The target is an acyl-CoA transferase from Gammaproteobacteria, possibly just one domain of it. Its binding site spans two helical stretches and nearby loops, mixing hydrophobic and charged side chains.

Target sequence: MVLLLVPFSAVVFAQTDDPLLSENANGYVARILSDSPDEVANALERVEKLYTEGKLPQGANPIAIILHGPEVEIFFKDNYDEYKRIVDLAARLSAFGLVDVRVCETQSGIMGRSRTSIHSFIGTVPFGPTAVKRLLDQQNYVYF

Starting binder, an 83-residue miniprotein: SDIEEIKELAKDIRELLKNTKDSKKIAKAVIKFLKKLKGSKKYKKKFENIDEIADEMEEIAEEMEKTGKGREEIRLFLSFFVN

In silico complex, binder last:
């Protein structure tokens, strides 16, 4: 009787892919390949799903999302109408302390944009690849 | 021009990265490039915080000199200046 209930529950639990199961990591950084607004949306949606399913640990650091390719344009204020869905999701998740979204200043500078062109809730880093390297190598982050 | 000098320095370091593993030589060249970049009026206008960007890359060059790590990040950074 209990075993019959356990197989149904065990199948559901065994199919759970929870990227936050590593107890040794201090935090997680999203793997964003350049030129992909869809990857940014997918990373944010994955965080939202984990939150609504109750799978984010209490007191966990926000999921780091560091944009360092042309997809930084998602978070330029004057592109809001084009990226409204992604920006609104990022804003909500940032407000809940679930994500920390940052834009590379080198990439945005090459594109002719300054900090004032970027939504106020979005952070910046001097150079995206080195910011990611520092999280992975020095702060015991792992890819999300 | 100032832009062209920085572009040529970036190209020179890119070739140096391909041709040697001498981290001290590469780090010295990167520091020279970063000083030229920080002194450029045109790039100061383009990058609101050029000093913070250059400081980040100086730290990476110093780390690379000591450990050999960071060559890819240097290569990626230079790619913004070779075109």

All structures and outcomes here are computed, not measured, with each mutation's effect inferred from how a predicted interface scores. Residues numbered above 100 belong to the target, and the rest to the binder unless noted. Every round modifies the current lead, initially the starting binder.

Round 1 puts phenylalanine in place of Lys46, serine in place of Ile53 and glycine in place of Phe77. Lys46 rests on Gly109 and Ile110, Ile53 on Glu105 and Pro126, and Phe77 on Thr106 and Phe127. The variant is expected to be a far weaker binder, with no reliable placement on the target. Serine and glycine remove hydrophobic bulk, and glycine may also loosen its helix.

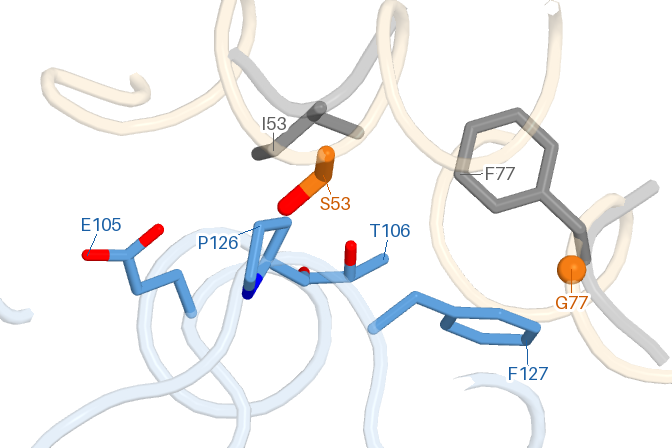
Serine in place of Ile53 and glycine in place of Phe77, overlaid on the lead's pose near Glu105, Thr106, Pro126 and Phe127, with old side chains gray, new ones orange and target residues blue. Here and below, any dashes link polar atoms that lie close in one sampled model; the discussion ignores those that don't recur across predictions.

Round 2 tries isoleucine in place of Lys46, leucine in place of Glu56 and tyrosine in place of Phe77. Glu56 touches Pro126, hydrogen-bonds to Thr130 and forms a salt bridge with Arg134. The set is computed to be highly unfavorable, leaving the pose uncertain. Leucine cannot make those polar bonds, one possible cause.

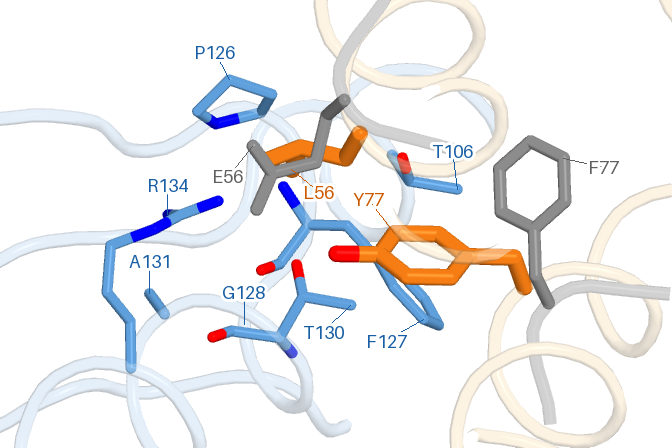
Leucine in place of Glu56 and tyrosine in place of Phe77, overlaid near Thr106, Phe127, Thr130 and Arg134.

Round 3 has glutamine in place of Glu56 and tyrosine in place of Phe80, whose ring lies against Thr106, Gln107, Ile110 and Phe127. Affinity is expected to fall sharply, and no dependable complex emerges. Glutamine gives up the charge facing Arg134, while tyrosine's hydroxyl may be costly to bury.

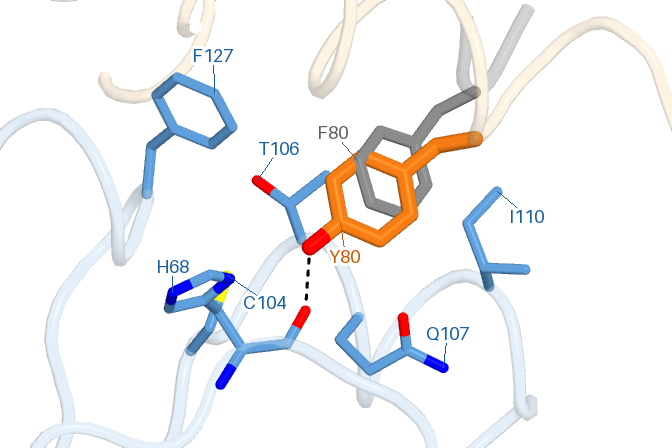
Tyrosine in place of Phe80, beside Thr106, Gln107, Ile110 and Phe127.

Round 4 combines leucine in place of Phe47, tryptophan in place of Phe77 and tyrosine in place of Phe80. Phe47 reaches from a loop to Thr106, Gly109 and Ile110. By the score this is far inferior, and its docking is unresolved. All the altered rings meet Thr106, so their joint fit may be disrupted.

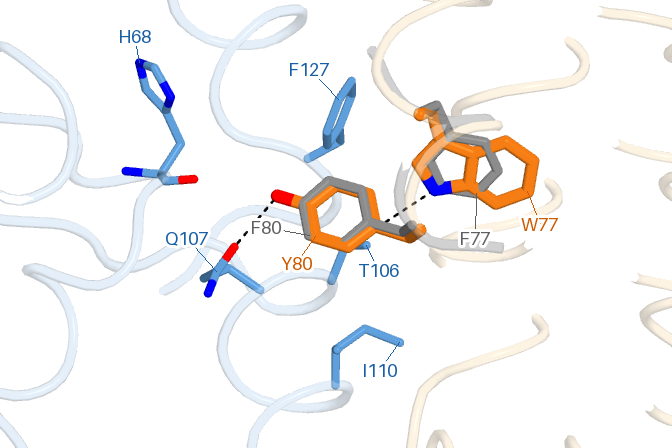
Tyrosine in place of Phe80 and tryptophan in place of Phe77, near Thr106, Ile110 and Phe127.

Round 5 uses threonine in place of Lys46, histidine in place of Phe47 and tyrosine in place of Glu48, a loop residue hydrogen-bonded to the backbone of Arg115. A much weaker binder is expected, with no trustworthy pose. Threonine and histidine probably offer poorer hydrophobic cover for Gly109 and Ile110.

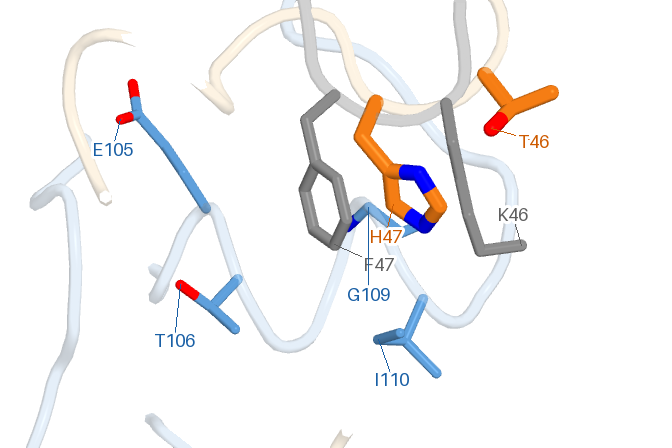
Histidine in place of Phe47 and threonine in place of Lys46, overlaid near Thr106, Gly109 and Ile110.

Round 6 sets methionine in place of Ile53 and leucine in place of Phe77, the residues covering Pro126 and Phe127 respectively. The pair is computed to be strongly unfavorable, and the model cannot settle the binder's position. Both replacements are hydrophobic, suggesting that shape matters too.

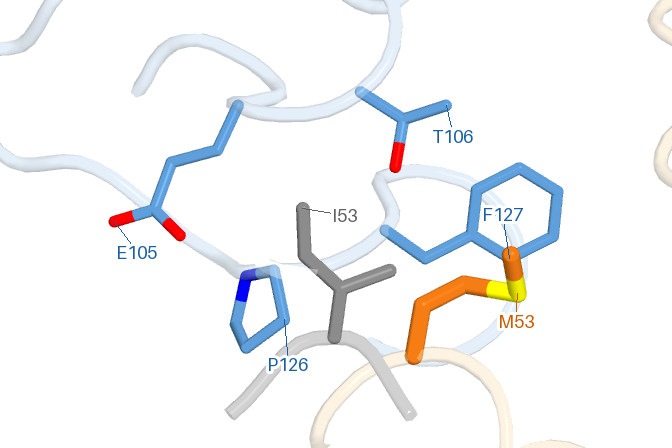
Methionine in place of Ile53, beside Glu105, Thr106, Pro126 and Phe127.

Round 7 brings aspartate in place of Glu52, glutamine in place of Glu73 and lysine in place of Leu76. Glu52 sits near the like-charged Glu105, Glu73 touches Pro129, Thr130 and Lys133, and Leu76 leans on Pro129. These mutations are expected to reduce affinity greatly. Asp52 meets Pro126 and Lys76 stays on Pro129, but Gln73 and Met57 lose Thr130, and Ile53 loses Glu105. Thinner packing and a more positive surface near Lys133 could both contribute.

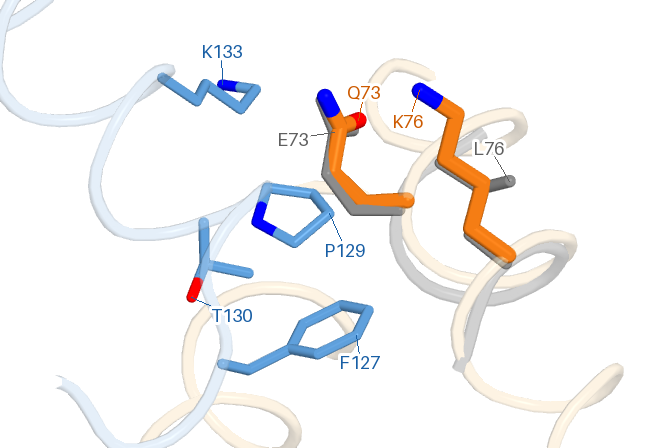
Glutamine in place of Glu73 and lysine in place of Leu76, near Pro129, Thr130 and Lys133.

Round 8 places lysine in place of Glu52, serine in place of Glu63 and glutamate in place of Phe80. Glu63 forms a salt bridge with Lys133. The result is far inferior by the score and lacks a credible pose. Lysine ought to suit Glu105, but losing a bridge and pushing charge toward Ile110 and Phe127 may outweigh that.

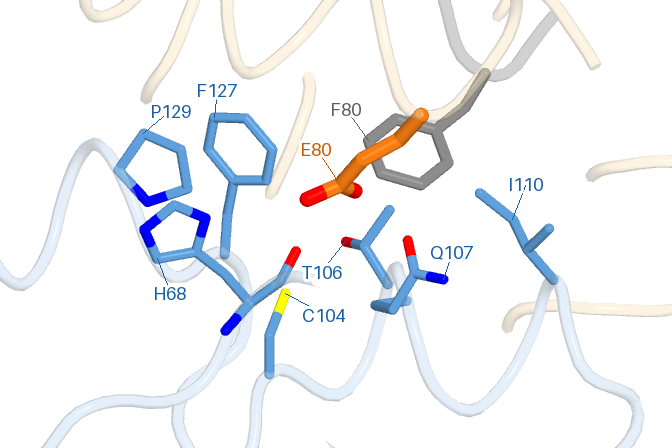
Glutamate in place of Phe80, near Thr106, Gln107, Ile110 and Phe127.

Round 9 introduces isoleucine in place of Glu63, asparagine in place of Glu73 and methionine in place of Phe77. Both glutamates contact Lys133. The combination is computed to be very unfavorable, with no clear binding mode. It strips negative charge from around Lys133 and a ring from Phe127, and either might be responsible.

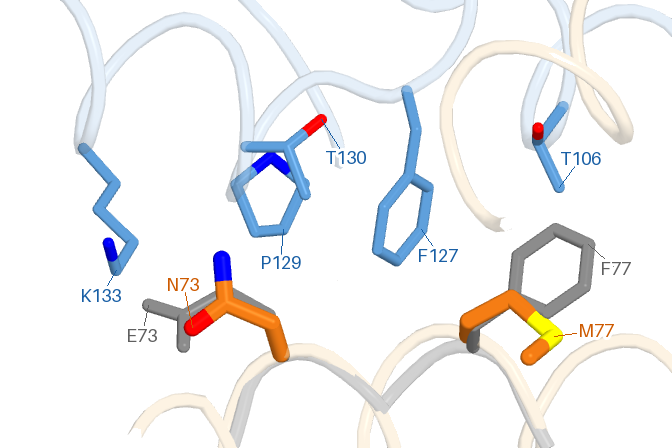
Asparagine in place of Glu73 and methionine in place of Phe77, overlaid near Phe127, Pro129, Thr130 and Lys133.

Round 10 tests glutamine in place of Glu56, valine in place of Leu76 and methionine in place of Phe77, the partners of Arg134, Pro129 and Phe127. This variant is expected to bind much more weakly, and its orientation is uncertain. Each swap looks modest, yet together they probably sacrifice both charge pairing and close packing.

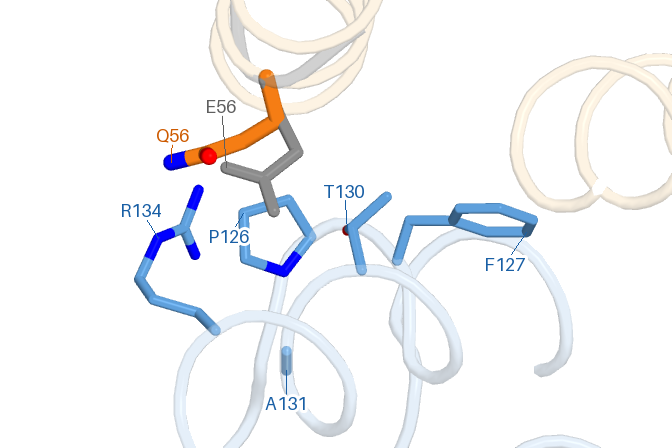
Glutamine in place of Glu56, overlaid near Pro126, Thr130 and Arg134.

Round 11 puts methionine in place of Lys46, lysine in place of Asp55 and aspartate in place of Glu59. Lys46 covers Gly109 and Ile110, Asp55 has no lasting target contact, and Glu59 pairs with Arg134. The mutations are expected to enhance affinity, and all pass into the current lead. Met46 keeps lysine's contacts, while neither Lys55 nor Asp59 steadily engages the target. Ile60 gains Lys133, though Ile53 loses Glu105 and Met57 loses Thr130. An uncharged, unbranched chain plausibly suits Ile110, but its contribution is not isolated.

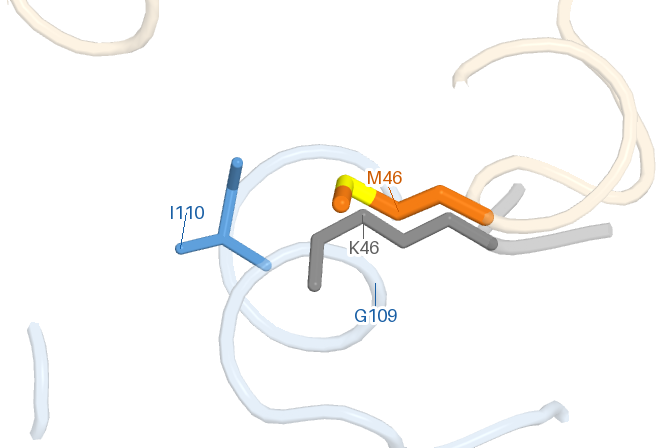
Methionine in place of Lys46, beside Gly109 and Ile110.

Round 12 has leucine in place of Ala29, which makes no steady target contact, and aspartate in place of Glu56, which bonds to Thr130 and Arg134. The design is far inferior by the score, and no reliable complex forms in the model. Aspartate may be too short to serve both partners, or leucine may disturb the binder's fold.

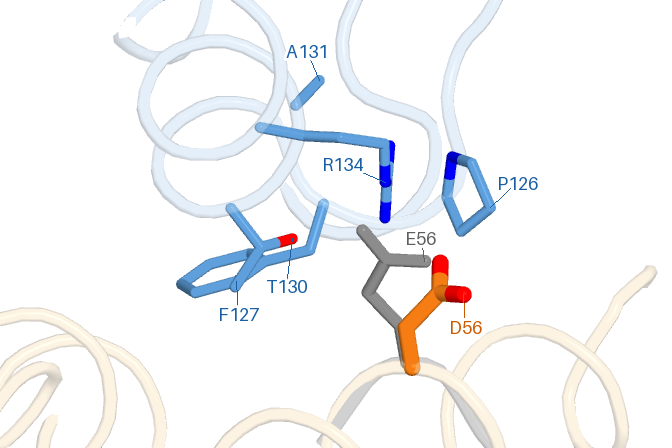
Aspartate in place of Glu56, overlaid near Pro126, Thr130 and Arg134.

Round 13 combines leucine in place of Glu48, lysine in place of Ile53 and histidine in place of Phe80. In this lead Glu48 touches Ser114, Ile53 touches Pro126, and Phe80 keeps its original partners. A large loss of affinity is expected, with the pose undetermined. Lysine and histidine may be too polar for these packing positions.

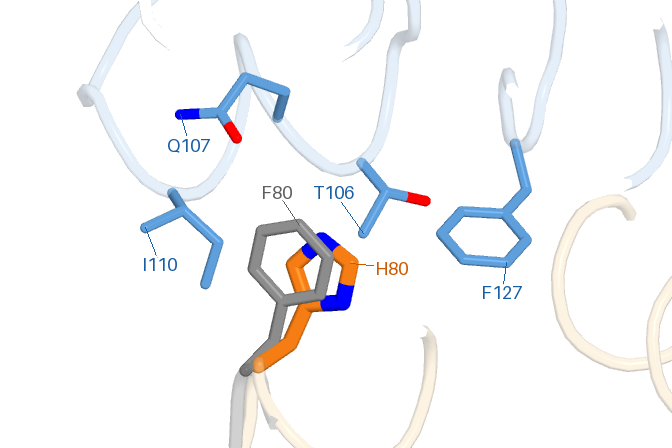
Histidine in place of Phe80, overlaid near Thr106, Gln107, Ile110 and Phe127.

Round 14 tries isoleucine in place of Met46, on Gly109 and Ile110, and methionine in place of Phe77, on Thr106 and Phe127. The pair is computed to be highly unfavorable and yields no convincing placement. Branched isoleucine may fit awkwardly, or flexible methionine may substitute poorly for a flat ring.

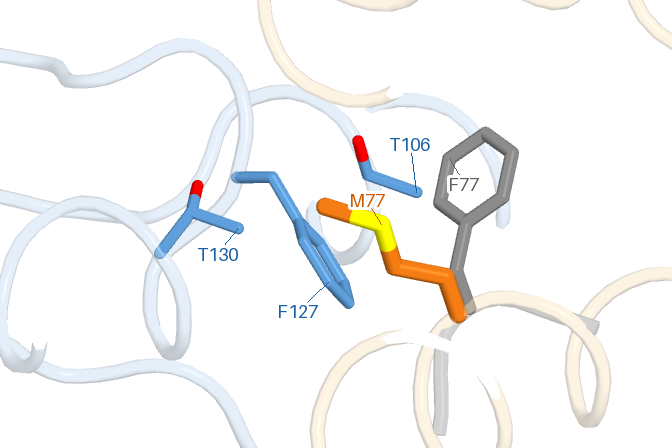
Methionine in place of Phe77, overlaid near Thr106, Phe127 and Thr130.

Round 15 uses tryptophan in place of Glu56, the partner of Thr130 and Arg134, and phenylalanine in place of Ile60, which lies on Thr130 and Lys133. The variant is expected to be a far weaker binder. Trp56 packs against Pro126, Ala131 and Arg134 and hydrogen-bonds to Thr130 and, through backbone, Arg134. Phe60 keeps isoleucine's contacts. However, the salt bridges from positions 56 and 63 vanish and Met46 leaves Ile110, so the added bulk apparently cannot repay what it displaces.

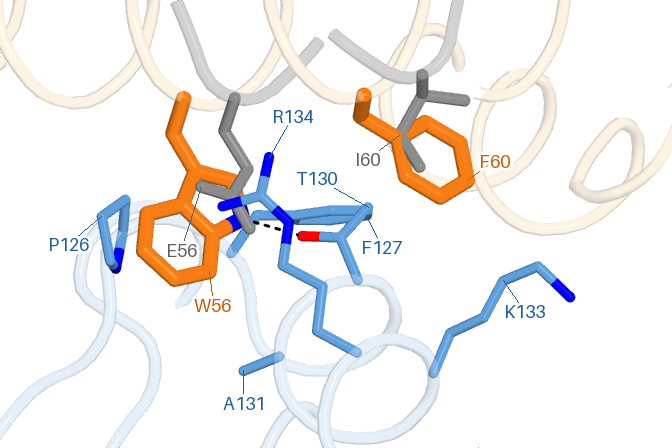
Tryptophan in place of Glu56 and phenylalanine in place of Ile60, near Thr130, Ala131, Lys133 and Arg134.

Round 16 sets lysine in place of Glu62, which has no steady target contact, and leucine in place of Phe80, which meets Thr106, Gln107, Ile110 and Phe127. This design is superior by the score and becomes the current lead. Lys62 stays clear of the target, and Leu80 touches only Thr106. Ile53 gains Glu105 and Thr106, Glu56 regains Pro126, Ile60 loses Lys133, and Glu63 moves away from the like-charged Asp137. A smaller hydrophobic residue may let its neighbors seat better, although Lys62 could also contribute.

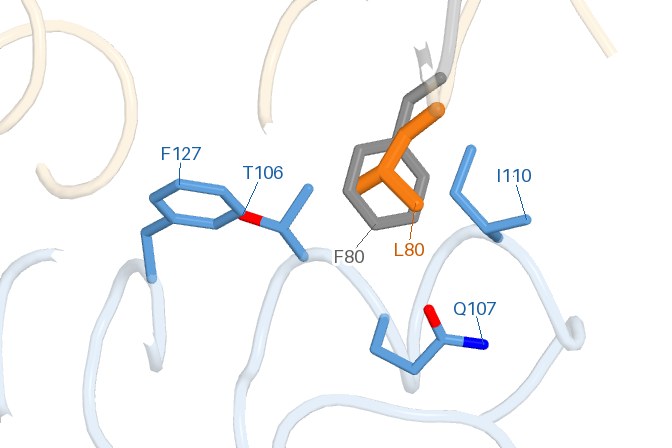
Leucine in place of Phe80, near Thr106, Gln107, Ile110 and Phe127.

Round 17 brings asparagine in place of Ser23, alanine in place of Glu52 and valine in place of Met64. Only Glu52 is at the interface, close to Glu105. The set is computed to be favorable and joins the current lead. Ala52 grazes Pro126, while Asn23 and Val64 make no lasting target contact. Glu48 recovers its bond to the Arg115 backbone, though Asn49 stops packing on Glu105 and Glu63 approaches Asp137 again. Relief of charge repulsion is a likely reason, but the mutations are not tested separately.

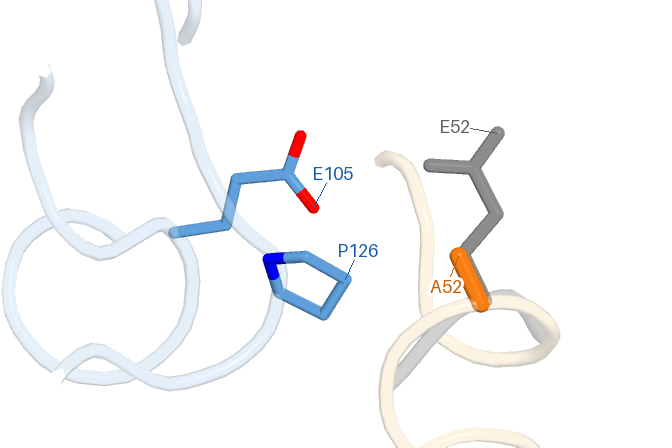
Alanine in place of Glu52, near Glu105 and Pro126.

Round 18 pairs leucine in place of Glu48, bonded to the Arg115 backbone, with tryptophan in place of Phe77, packed on Thr106 and Phe127. These are expected to reduce affinity severely, and the pose becomes unreliable. Leucine's side chain cannot hydrogen-bond, and tryptophan may be too large.

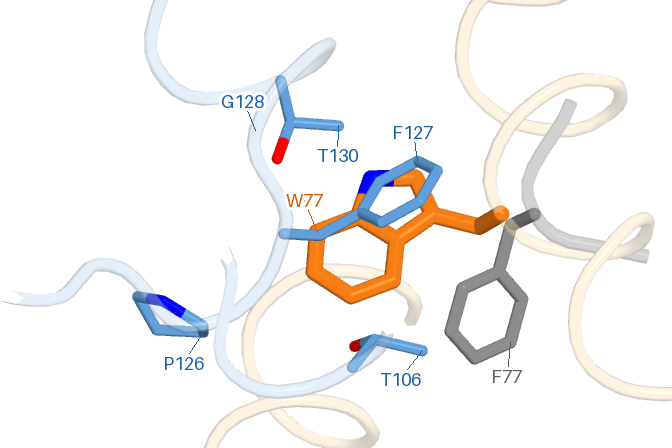
Tryptophan in place of Phe77, overlaid near Thr106, Pro126, Phe127 and Thr130.

Round 19 introduces asparagine in place of Glu56, asparagine in place of Asp59 and glutamine in place of Glu63. In this lead, Glu56 and Asp59 both form salt bridges with Arg134, and Glu63 with Lys133. The variant is far inferior by the score. Asn56 still touches Pro126 and hydrogen-bonds to Thr130 and Arg134, but Asn59 disengages, Gln63 only brushes Lys133 and Gln138, and Ile53 loses Thr106. Neutral amides seem unable to replace the acids facing this basic patch.

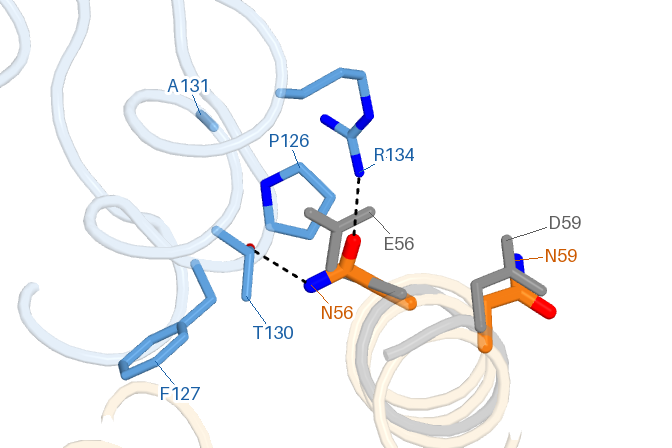
Asparagine in place of both Glu56 and Asp59, near Pro126, Thr130 and Arg134.

The best design comes from round 17 and carries Asn23, Met46, Ala52, Lys55, Asp59, Lys62, Val64 and Leu80. It is expected to be a far stronger binder than the start, with a confidently predicted interface.

Final sequence: SDIEEIKELAKDIRELLKNTKDNKKIAKAVIKFLKKLKGSKKYKKMFENIDAIAKEMEDIAKEVEKTGKGREEIRLFLSLFVN

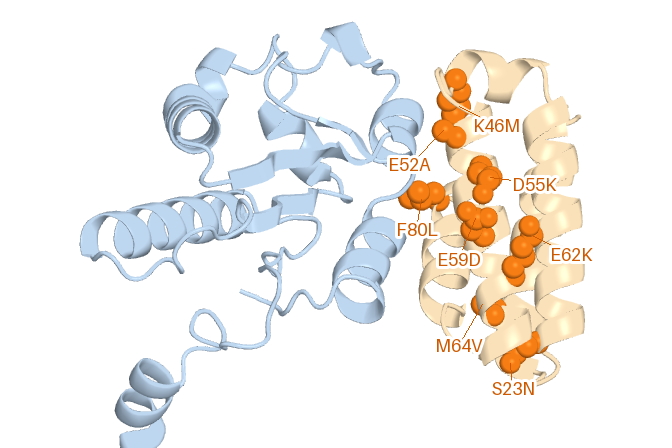
The whole final complex, with the target pale blue, the binder pale orange and side chains that differ from the start as orange spheres.

The predictions favor a closely fitted hydrophobic face on this target: Met46 and Phe47 over Gly109 and Ile110, Ile53 on Pro126, Met57 and Phe77 against Phe127, Ile60 on Thr130, Leu76 on Pro129 and Leu80 on Thr106. Around it they favor acids, with Glu56 and Asp59 facing Arg134, Glu63 and Glu73 near Lys133, and Glu48 reaching the Arg115 backbone. Position 52 appears to suit a small neutral residue near Glu105.

The predictions argue against neutralizing those acids, putting polar side chains at 53 or 80, and above all replacing Phe77 or Glu56, since every variant altering either scores far worse. Mutations always come in groups here, so each single-position preference remains an inference.